Antibody Fv design against the Halalkalibacter oceani IDEAL domain-containing protein

A phenylalanine on one strand of the target lay at the centre of the site, ringed by heavy-chain and light-chain side chains. The target was the IDEAL domain-containing protein of Halalkalibacter oceani, and the binder was an antibody Fv. Every structure and verdict on binding here was computed, and none was checked by experiment.

Target sequence: MKKLVHEDLSLAITRKELKGIVQACLNQQFQIFWGFHKGTMILHIYNSEERNLLTFRRHKHYLELLRAQIISFPVLQVLDFSIQFTLKTRKRLEQKRKRTAREIYQEIDYYLMVLHEELTTNNQMSVQEIKHKLEELRREQKRLAKG

Starting Fv: VH: EVQLVQSGAEVKKPGASVKVSCKASGYISKQSYLYWVRQAPGQGLEWIGEIYLGEGDANFNEKFKSRATLTVDTSTSTAYLELSSLRSEDTAVYYCARIQNPGYWGQGTLVTVSS VL: DIQMTQSPSSLSASVGDRVTITCKASQNIYSNLAWFQQKPGKAPKGLIYSASSLGSGVPSRFSGSGSGTDFTLTISSLQPEDFATYYCQQNYSLPRTFGQGTKVEIK

The two are predicted to dock like this:
């Protein structure tokens, strides 16, 4: 299958769920290796041809999945069965885009209000700074919509 | 077929530094960790540290952390272990290794520290 | 640090014997254990990964079992080339740690 990469996840995984994922991957003839990188734990699920990576941050009672690089269909199936991975990642991406878009809209709305007030008081220096800020926010809004 | 080829034996005096090289003769995934392991005469295996080939950051056994440096030169596919402030108890064979299957071990580099 | 303790430290066996070596971790390492073989003057060679997965090109007479803290390497029918020192190694956490080794000698 085509390589699937999720860079900005925040999915809570219990240790029981992780144990189940690992056992299912071992049953599918994958091998396991734990790497450590910049305070995170990286689970390597691999065979002679394919390498899948799951990056976790450890918390007291659970692991937080931060990043997933999946190239093996059996590994994706295990994740979907064990933690509903595809469903949860779609929901998170949709929520992230809605919250981010709302935040940008709110800032645009704020600066439009400030611009109106500064035009009324004839403060040309402030007006130019506000216009520049609005242009930056609109570029960001367009990048998010494409992305 | 991948081979890890290490630099030759070294004789050093206490207080000196040594730099051991480990060159890969084939493809090794940058998502791999390269171990450095040593073995004193008649003793078992001791993990010194490891380097992540993709980003070059390293993890160390606390025993060596103040004296060991791990680097990788991706243009030449060569990893390096530098160990400073050498002592006689640092006399050992030093191995580089990829532990994940398929595993590869270098042939070893004997470092002898004597006055 | 996770300590790895092997038993026995050495053993004598004859060609054709079934040989069993154990490795005990001081903490739960789940299935994150590898076995290595080392002959005198040679670099170690990987035998078993993930507690029970046979390494590439490794004869099927080698097998690994166990999970949690107790692990076993078994050689079902010892061959002349199997006389060596065997090490277990955990890769669950840092620092990576090896067992002290088990020397298998000819009787």
């Amino acid at each position: 299958m085509k390589k699937l990469v999720h860079e900005d996840l925040s999915l809570a995984i219990t240790r029981k769920e992780l144990k189940g994922i690992v056992q299912a991957c071992l049953n599918q003839q994958f091998q396991i290796f734990w790497g450590f990188h910049k305070g995170t734990m990286i689970l390597h699920i691999y065979n002679s041809e394919e390498r899948n990576l799951l990056t976790f941050r450890r918390h007291k009672h659970y692991l937080e999945l931060l990043r997933a690089q999946i190239i093996s269909f059996p590994v994706l199936q295990v994740l979907d069965f064990s933690i509903q991975f595809t469903l949860k990642t779609r929901k998170r991406l949709e929520q992230k885009r809605k919250r981010t878009a709302r935040e940008i809209y709110q800032e645009i709305d704020y600066y439009l209000m400030v611009l109106h007030e500064e035009l009324t008081t004839n403060n040309q220096m402030s007006v130019q700074e506000i216009k520049h800020k609005l242009e930056e926010l609109r570029r960001e809004q367009k990048r998010l919509a494409k992305g | 077929e991948v081979q890890l080829v290490q630099s030759g034996a070294e004789v050093k005096k206490p207080g000196a530094s040594v730099k051991v090289s480990c060159k890969a003769s084939g493809y090794i995934s940058k998502q791999s960790y390269l171990y450095w392991v040593r073995q004193a005469p008649g003793q078992g295996l001791e993990w010194i540290g490891e380097i992540y080939l993709g980003e070059g950051d390293a993890n160390f056994n606390e025993k060596f952390k103040s004296r060991a440096t791990l680097t990788v030169d991706t243009s030449t596919s060569t990893a390096y272990l530098e160990l400073s402030s050498l002592r006689s108890e640092d006399t050992a064979v030093y191995y580089c290794a990829r532990i994940q299957n398929p595993g590869y071990w270098g042939q070893g580099t004997l470092v002898t520290v004597s006055s | 640090d996770i300590q790895m303790t092997q038993s026995p430290s050495s053993l004598s066996a004859s060609v054709g014997d079934r040989v069993t070596i154990t490795c005990k971790a001081s903490q739960n390492i789940y299935s994150n254990l590898a076995w290595f073989q080392q002959k005198p003057g040679k670099a170690p060679k990987g035998l078993i990964y993930s507690a029970s997965s046979l390494g590439s090109g490794v004869p099927s007479r080698f097998s690994g079992s166990g999970s949690g803290t107790d692990f076993t390497l078994t050689i079902s029918s010892l061959q002349p080339e199997d006389f060596a020192t065997y090490y277990c190694q955990q890769n669950y956490s840092l620092p990576r740690t090896f067992g002290q080794g088990t020397k298998v000698e000819i009787k």

That central residue was target Phe33, in a strand running from Gln31 to His37, with His44 and Tyr46 nearby. Residues are numbered sequentially along each chain, without an antibody numbering scheme. Each mutant was compared with its parent, the best design up to that point.

1. Light-chain S93Q replaced a CDR-L3 serine that only grazed target Phe36. The modelled interface improved, and the mutant became the parent. Glutamine made the same faint contact, so the contacts did not explain the gain.

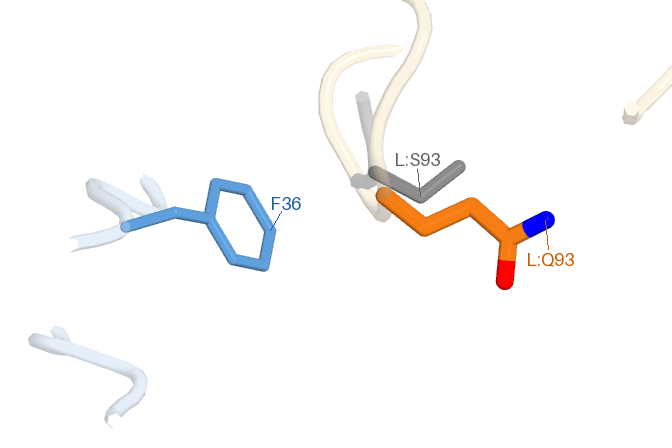
Light-chain S93Q beside target Phe36, with the old side chain in gray, the new one in orange and the target in blue. Here and below, any dashes link polar atoms that lie close in one sampled model; a bond that most other predictions lack is treated as absent in the text.

2. Heavy-chain Y33D changed a CDR-H1 tyrosine that lay against target Phe33 and Gly35 and hydrogen-bonded to the backbone of Phe36. The modelled interface deteriorated sharply, and the parent was kept. The Fv could not be placed reliably on the target. Aspartate was probably too short to cover the strand or reach that backbone, and it brought charge to a largely nonpolar patch.

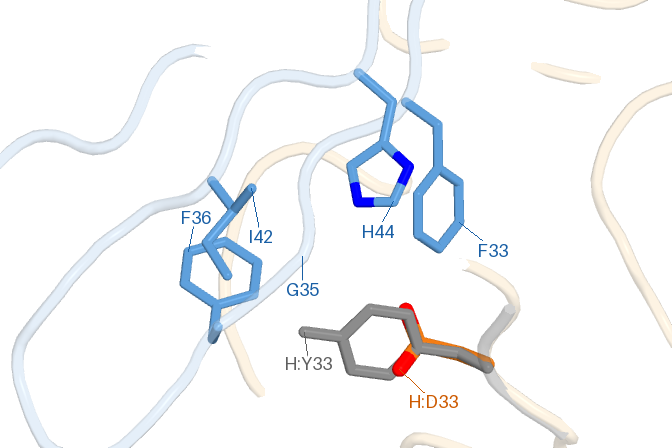
Heavy-chain Y33D laid onto the parent's pose, with target Phe33, Gly35, Phe36, Ile42 and His44.

3. Heavy-chain G54E added a side chain in CDR-H2, where glycine had no consistent contact with the target. This improved the modelled interface and was carried forward. The glutamate found no steady partner either, but heavy-chain Gln100 now rested against target Tyr46. Any benefit was presumably indirect, perhaps through a small adjustment of the loops.

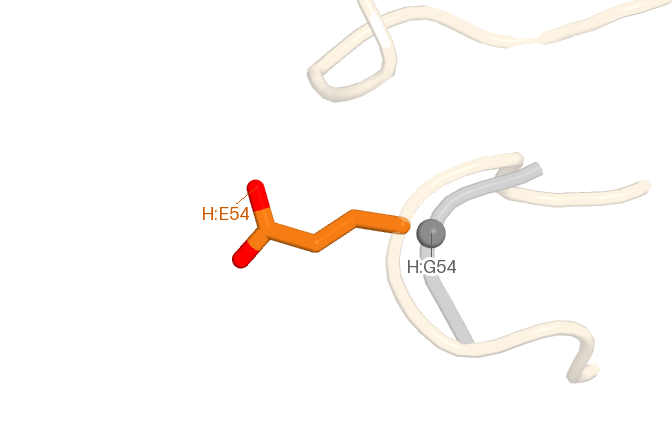
Heavy-chain G54E, with no target residue near enough to be drawn.

4. Heavy-chain Y35F/D57N was combined with light-chain S53G. Tyr35 in CDR-H1 had leaned on target Phe33, Asp57 in CDR-H2 had touched and hydrogen-bonded to target His37, and Ser53 in CDR-L2 had rested on target Gln31. The modelled interface improved, and all three mutations passed into the new parent. Heavy-chain Phe35 still met target Phe33, so that contact needed no hydroxyl, and Asn57 preserved the interactions with His37 without a charge. Gly53 only brushed Gln31, and light-chain Tyr30 lost its contact with target Lys19. No new interaction accounted for the gain, and no single mutation could be credited.

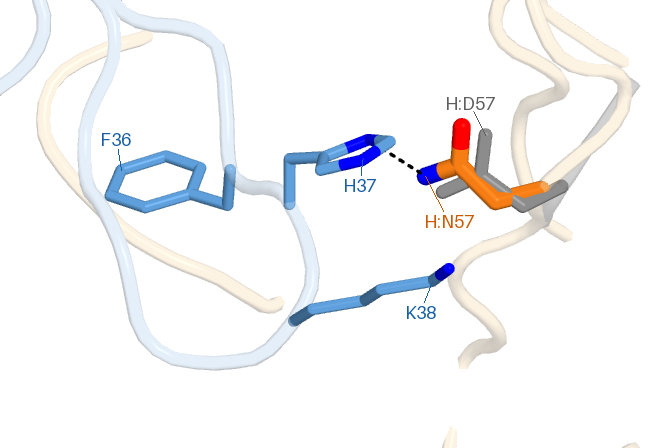
Heavy-chain D57N with target Phe36, His37 and Lys38.

5. Heavy-chain I99T was paired with light-chain S31P/L94M. Ile99 in CDR-H3 had no regular target contact, Ser31 in CDR-L1 skimmed target Leu26, and Leu94 in CDR-L3 sat against target Phe36. A large deterioration of the modelled interface followed, and the parent stayed. The Fv adopted a different pose, with Pro31 against Leu26 and Thr99 still without a partner. Met94 lay along target Phe33, Gly35 and Phe36 and formed a backbone-to-backbone hydrogen bond with Trp34. These richer local contacts did not make a better complex. The rigid proline or the loss of isoleucine's bulk may have disturbed the loops, but the effects were not separated.

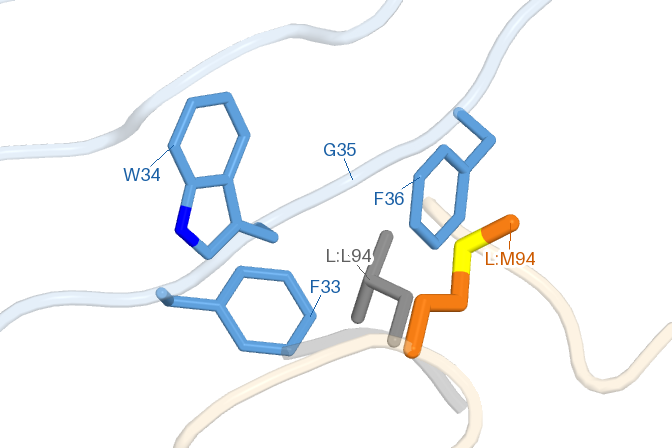
Light-chain L94M with target Phe33, Trp34, Gly35 and Phe36, the parent laid onto the mutant's pose.

6. Heavy-chain N57R came with light-chain Y49F/L54E. Asn57 had held target His37 by contact and a hydrogen bond, while framework Tyr49 and CDR-L2 Leu54 were at the fringe of target Gln31. The modelled interface deteriorated badly, and the mutations were dropped. In a different pose, Arg57 met target Phe73, Phe49 grazed target Gln84, and Glu54 had no stable contact. A long, positive arginine may have fitted poorly beside His37 and Lys38, although the light-chain mutations could also have been responsible.

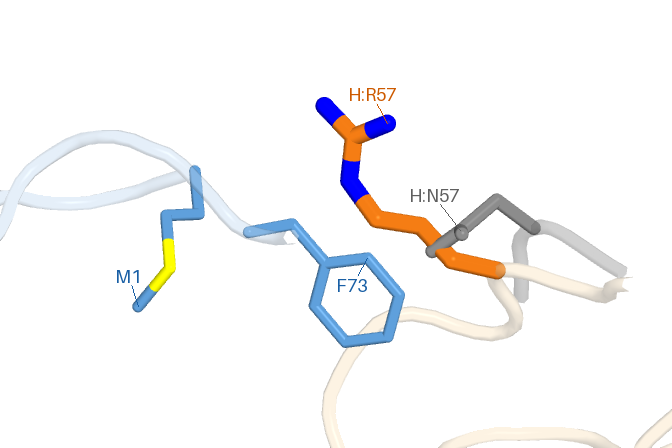
Heavy-chain N57R with target Met1 and Phe73, the parent laid onto the mutant's pose.

7. Heavy-chain N57Y/Q100G/N101D altered the partner of target His37 and two CDR-H3 residues. Gln100 had lain against target Phe33 and Tyr46 and hydrogen-bonded to His44. Asn101 had touched and hydrogen-bonded to target Gln31, with a backbone hydrogen bond to Tyr46. The modelled interface deteriorated greatly, leaving the parent in place. Tyr57 contacted target His37 and Lys38 and bonded to the Lys38 backbone, but Gly100 only brushed Tyr46, and Asp101 made glancing contact with Tyr46, Asn47 and Ser48. Losing the CDR-H3 hydrogen bonds probably outweighed anything the tyrosine added.

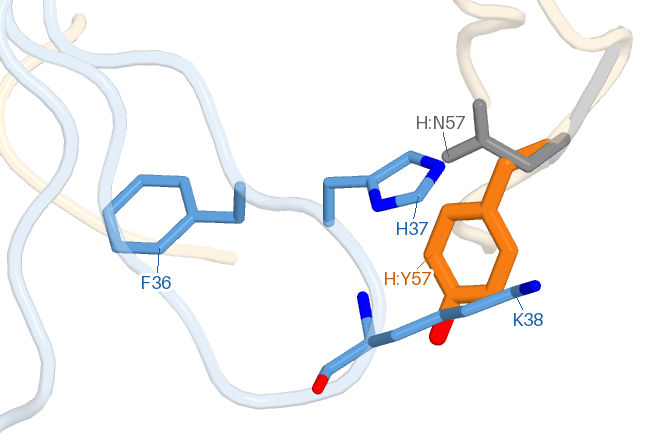
Heavy-chain N57Y with target Phe36, His37 and Lys38.

8. Light-chain R96W replaced the CDR-L3 arginine that lay against target Phe33 and Phe36 and hydrogen-bonded to the Trp34 backbone. The modelled interface deteriorated steeply, and the arginine was retained. The Fv settled in another pose, with Trp96 against target Phe81. Arginine can lay its flat tip against aromatic rings while donating hydrogen bonds, and the bulkier, stiffer indole probably could not do both in this space.

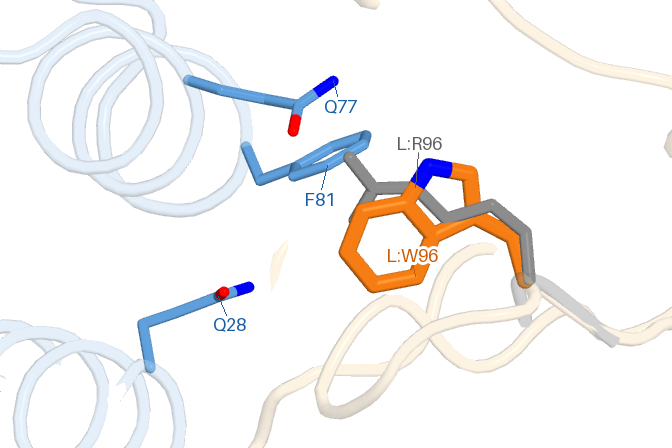
Light-chain R96W with target Gln28, Gln77 and Phe81, the parent laid onto the mutant's pose.

9. Heavy-chain Y33F/N101W was joined by light-chain S50G. In this parent, Tyr33 touched target Phe33, Gly35 and His44 and bonded to the Phe36 backbone, while Asn101 engaged target Gln31 and Tyr46. Ser50 in CDR-L2 touched Gln31 and hydrogen-bonded to the target Ile32 backbone. The result was a severe deterioration of the modelled interface, and the parent stood. The pose shifted, and heavy-chain Asn57 no longer rested on His37. The new phenylalanine still covered target Phe33 and Gly35 but lacked the hydroxyl to bond with Phe36. Trp101 kept the backbone bond to Tyr46 and lay against Tyr46 and Ser48, having left Gln31, while Gly50 merely grazed target Leu26. Each mutation removed a hydrogen bond to the central strand, which together plausibly explained the loss.

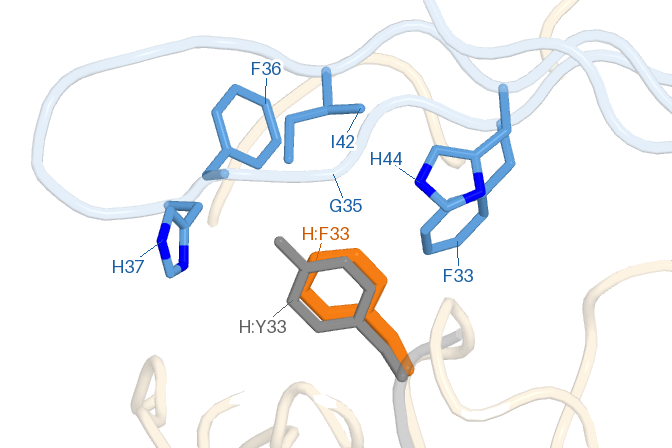
Heavy-chain Y33F with target Phe33, Gly35, Phe36, His37, Ile42 and His44.

10. Heavy-chain S29A removed the hydroxyl of a CDR-H1 serine in faint contact with target Arg51. The modelled interface was essentially unchanged, and the mutation was not adopted. Alanine had no lasting contact, suggesting that the serine's touch at the rim contributed little.

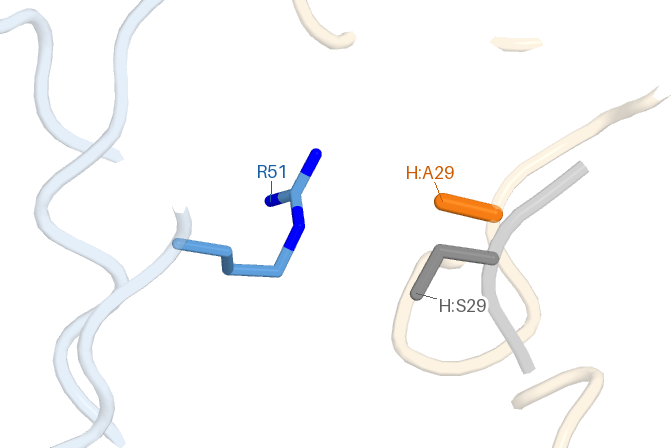
Heavy-chain S29A with target Arg51.

11. Light-chain R96M again replaced the arginine that met target Phe33, Phe36 and the Trp34 backbone. The modelled interface deteriorated drastically, so the parent remained. No dependable pose emerged. Methionine is long and flexible but cannot donate a side-chain hydrogen bond, suggesting that nonpolar contact alone was insufficient here.

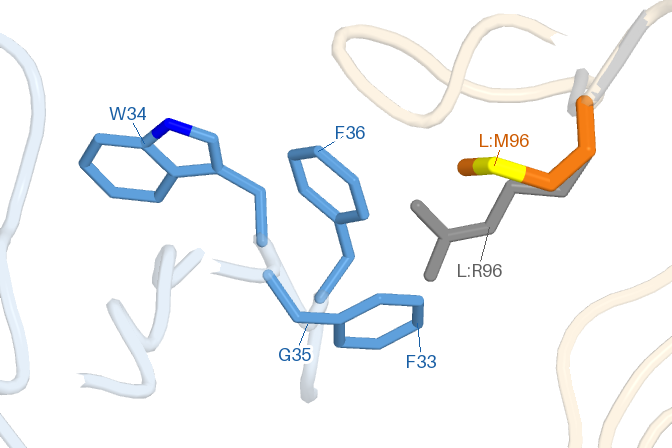
Light-chain R96M laid onto the parent's pose, with target Phe33, Trp34, Gly35 and Phe36.

12. Heavy-chain Y33E substituted the tyrosine that covered target Phe33, Gly35 and His44 and bonded to the Phe36 backbone. The mutant was discarded because the modelled interface deteriorated sharply. As with aspartate, its placement on the target was uncertain. Extra length did not rescue a carboxylate, probably because the site called for a broad ring and a neutral hydroxyl.

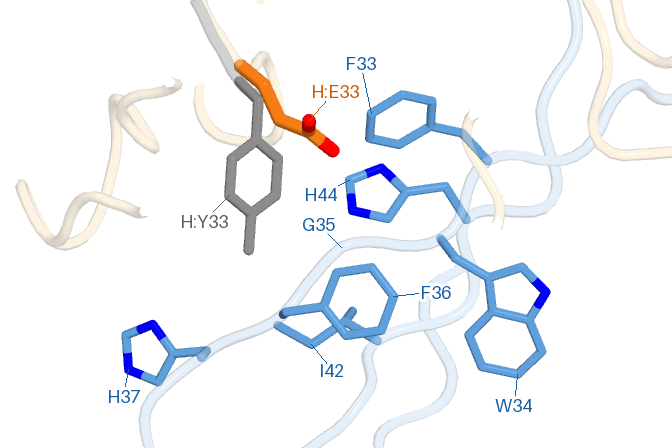
Heavy-chain Y33E laid onto the parent's pose, with target Phe33 through His37, Ile42 and His44.

13. Heavy-chain Y52N/I99T was combined with light-chain R96K. Tyr52 in CDR-H2 had just reached target Leu53, Ile99 had no steady contact, and Arg96 engaged target Phe33, Trp34 and Phe36. The modelled interface deteriorated by a wide margin, and the parent was unchanged. The mutant had no trustworthy pose. Lysine kept the charge but lacked arginine's flat guanidinium group, a likely cause given the other substitutions there. The heavy-chain mutations could also have contributed, and I99T had already appeared in a much poorer mutant.

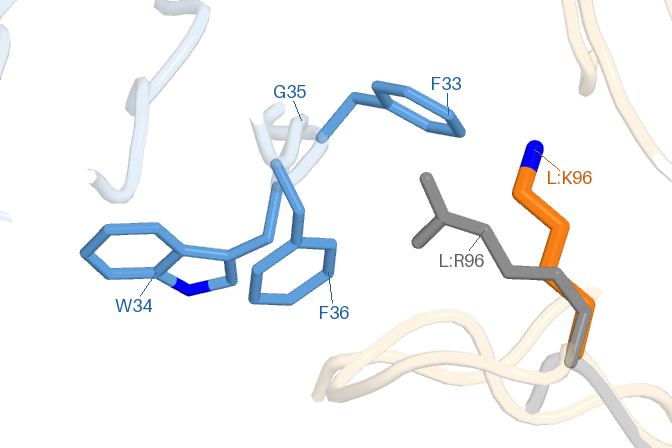
Light-chain R96K laid onto the parent's pose, with target Phe33, Trp34, Gly35 and Phe36.

14. Heavy-chain Y33F/Q100F accompanied light-chain G53N. Tyr33 and Gln100 had both touched target Phe33, hydrogen-bonding to the Phe36 backbone and His44 respectively, while Gly53 skimmed target Gln31. The modelled interface deteriorated markedly, and none of the mutations was kept. In a different pose, heavy-chain Phe33 met target Phe73, Leu76 and Gln77, Phe100 met target Phe81, and Asn53 hydrogen-bonded to target Glu17. Trading polar groups for plain rings may have removed the bonds that held the Fv in register on the strands.

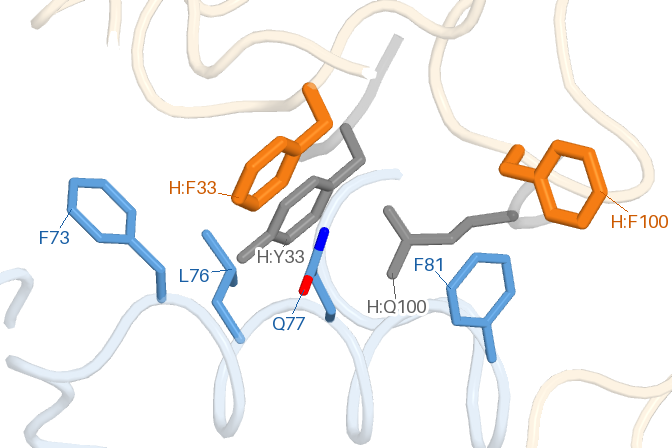
Heavy-chain Y33F/Q100F with target Phe73, Leu76, Gln77 and Phe81, the parent laid onto the mutant's pose.

The best design overall was mutant 4, carrying heavy-chain Y35F/G54E/D57N and light-chain S53G/S93Q. Its modelled interface was greatly improved over the start and was predicted with confidence.

Final Fv: VH: EVQLVQSGAEVKKPGASVKVSCKASGYISKQSYLFWVRQAPGQGLEWIGEIYLEEGNANFNEKFKSRATLTVDTSTSTAYLELSSLRSEDTAVYYCARIQNPGYWGQGTLVTVSS VL: DIQMTQSPSSLSASVGDRVTITCKASQNIYSNLAWFQQKPGKAPKGLIYSASGLGSGVPSRFSGSGSGTDFTLTISSLQPEDFATYYCQQNYQLPRTFGQGTKVEIK

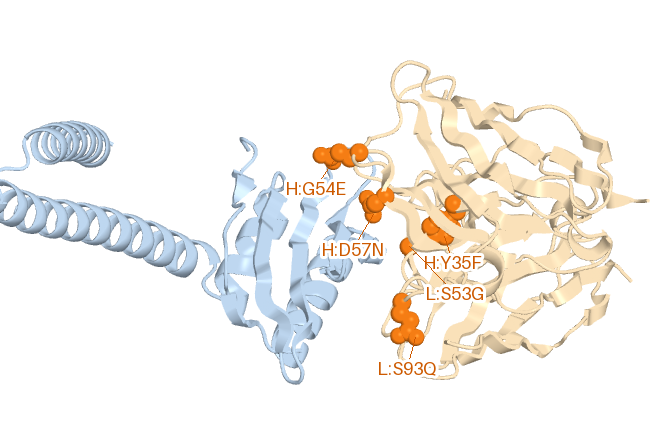
The final complex, with the target in pale blue, the Fv in pale orange and the side chains that differ from the start as orange spheres.

The predictions favored a binder that surrounded target Phe33 while hydrogen-bonding to the backbone of its strand. The clearest requirements were tyrosine at heavy-chain 33, reaching the Phe36 backbone, and arginine at light-chain 96, reaching the Trp34 backbone. Neutral amides at heavy-chain 100 and 101 served target His44, Tyr46 and Gln31, and serine at light-chain 50 bonded to the Ile32 backbone, though these were only varied alongside other positions. Phenylalanine sufficed at heavy-chain 35, and a short polar residue at heavy-chain 57 suited target His37. Light-chain Asn91 and Leu94 and heavy-chain Gln31, Glu55 and Asn59 completed the interface.

The predictions disfavored acids at heavy-chain 33, every replacement tried for light-chain Arg96, and combinations that exchanged central hydrogen bonds for glycine or nonpolar bulk. The modelled gains came from peripheral or conservative mutations that left those bonds intact.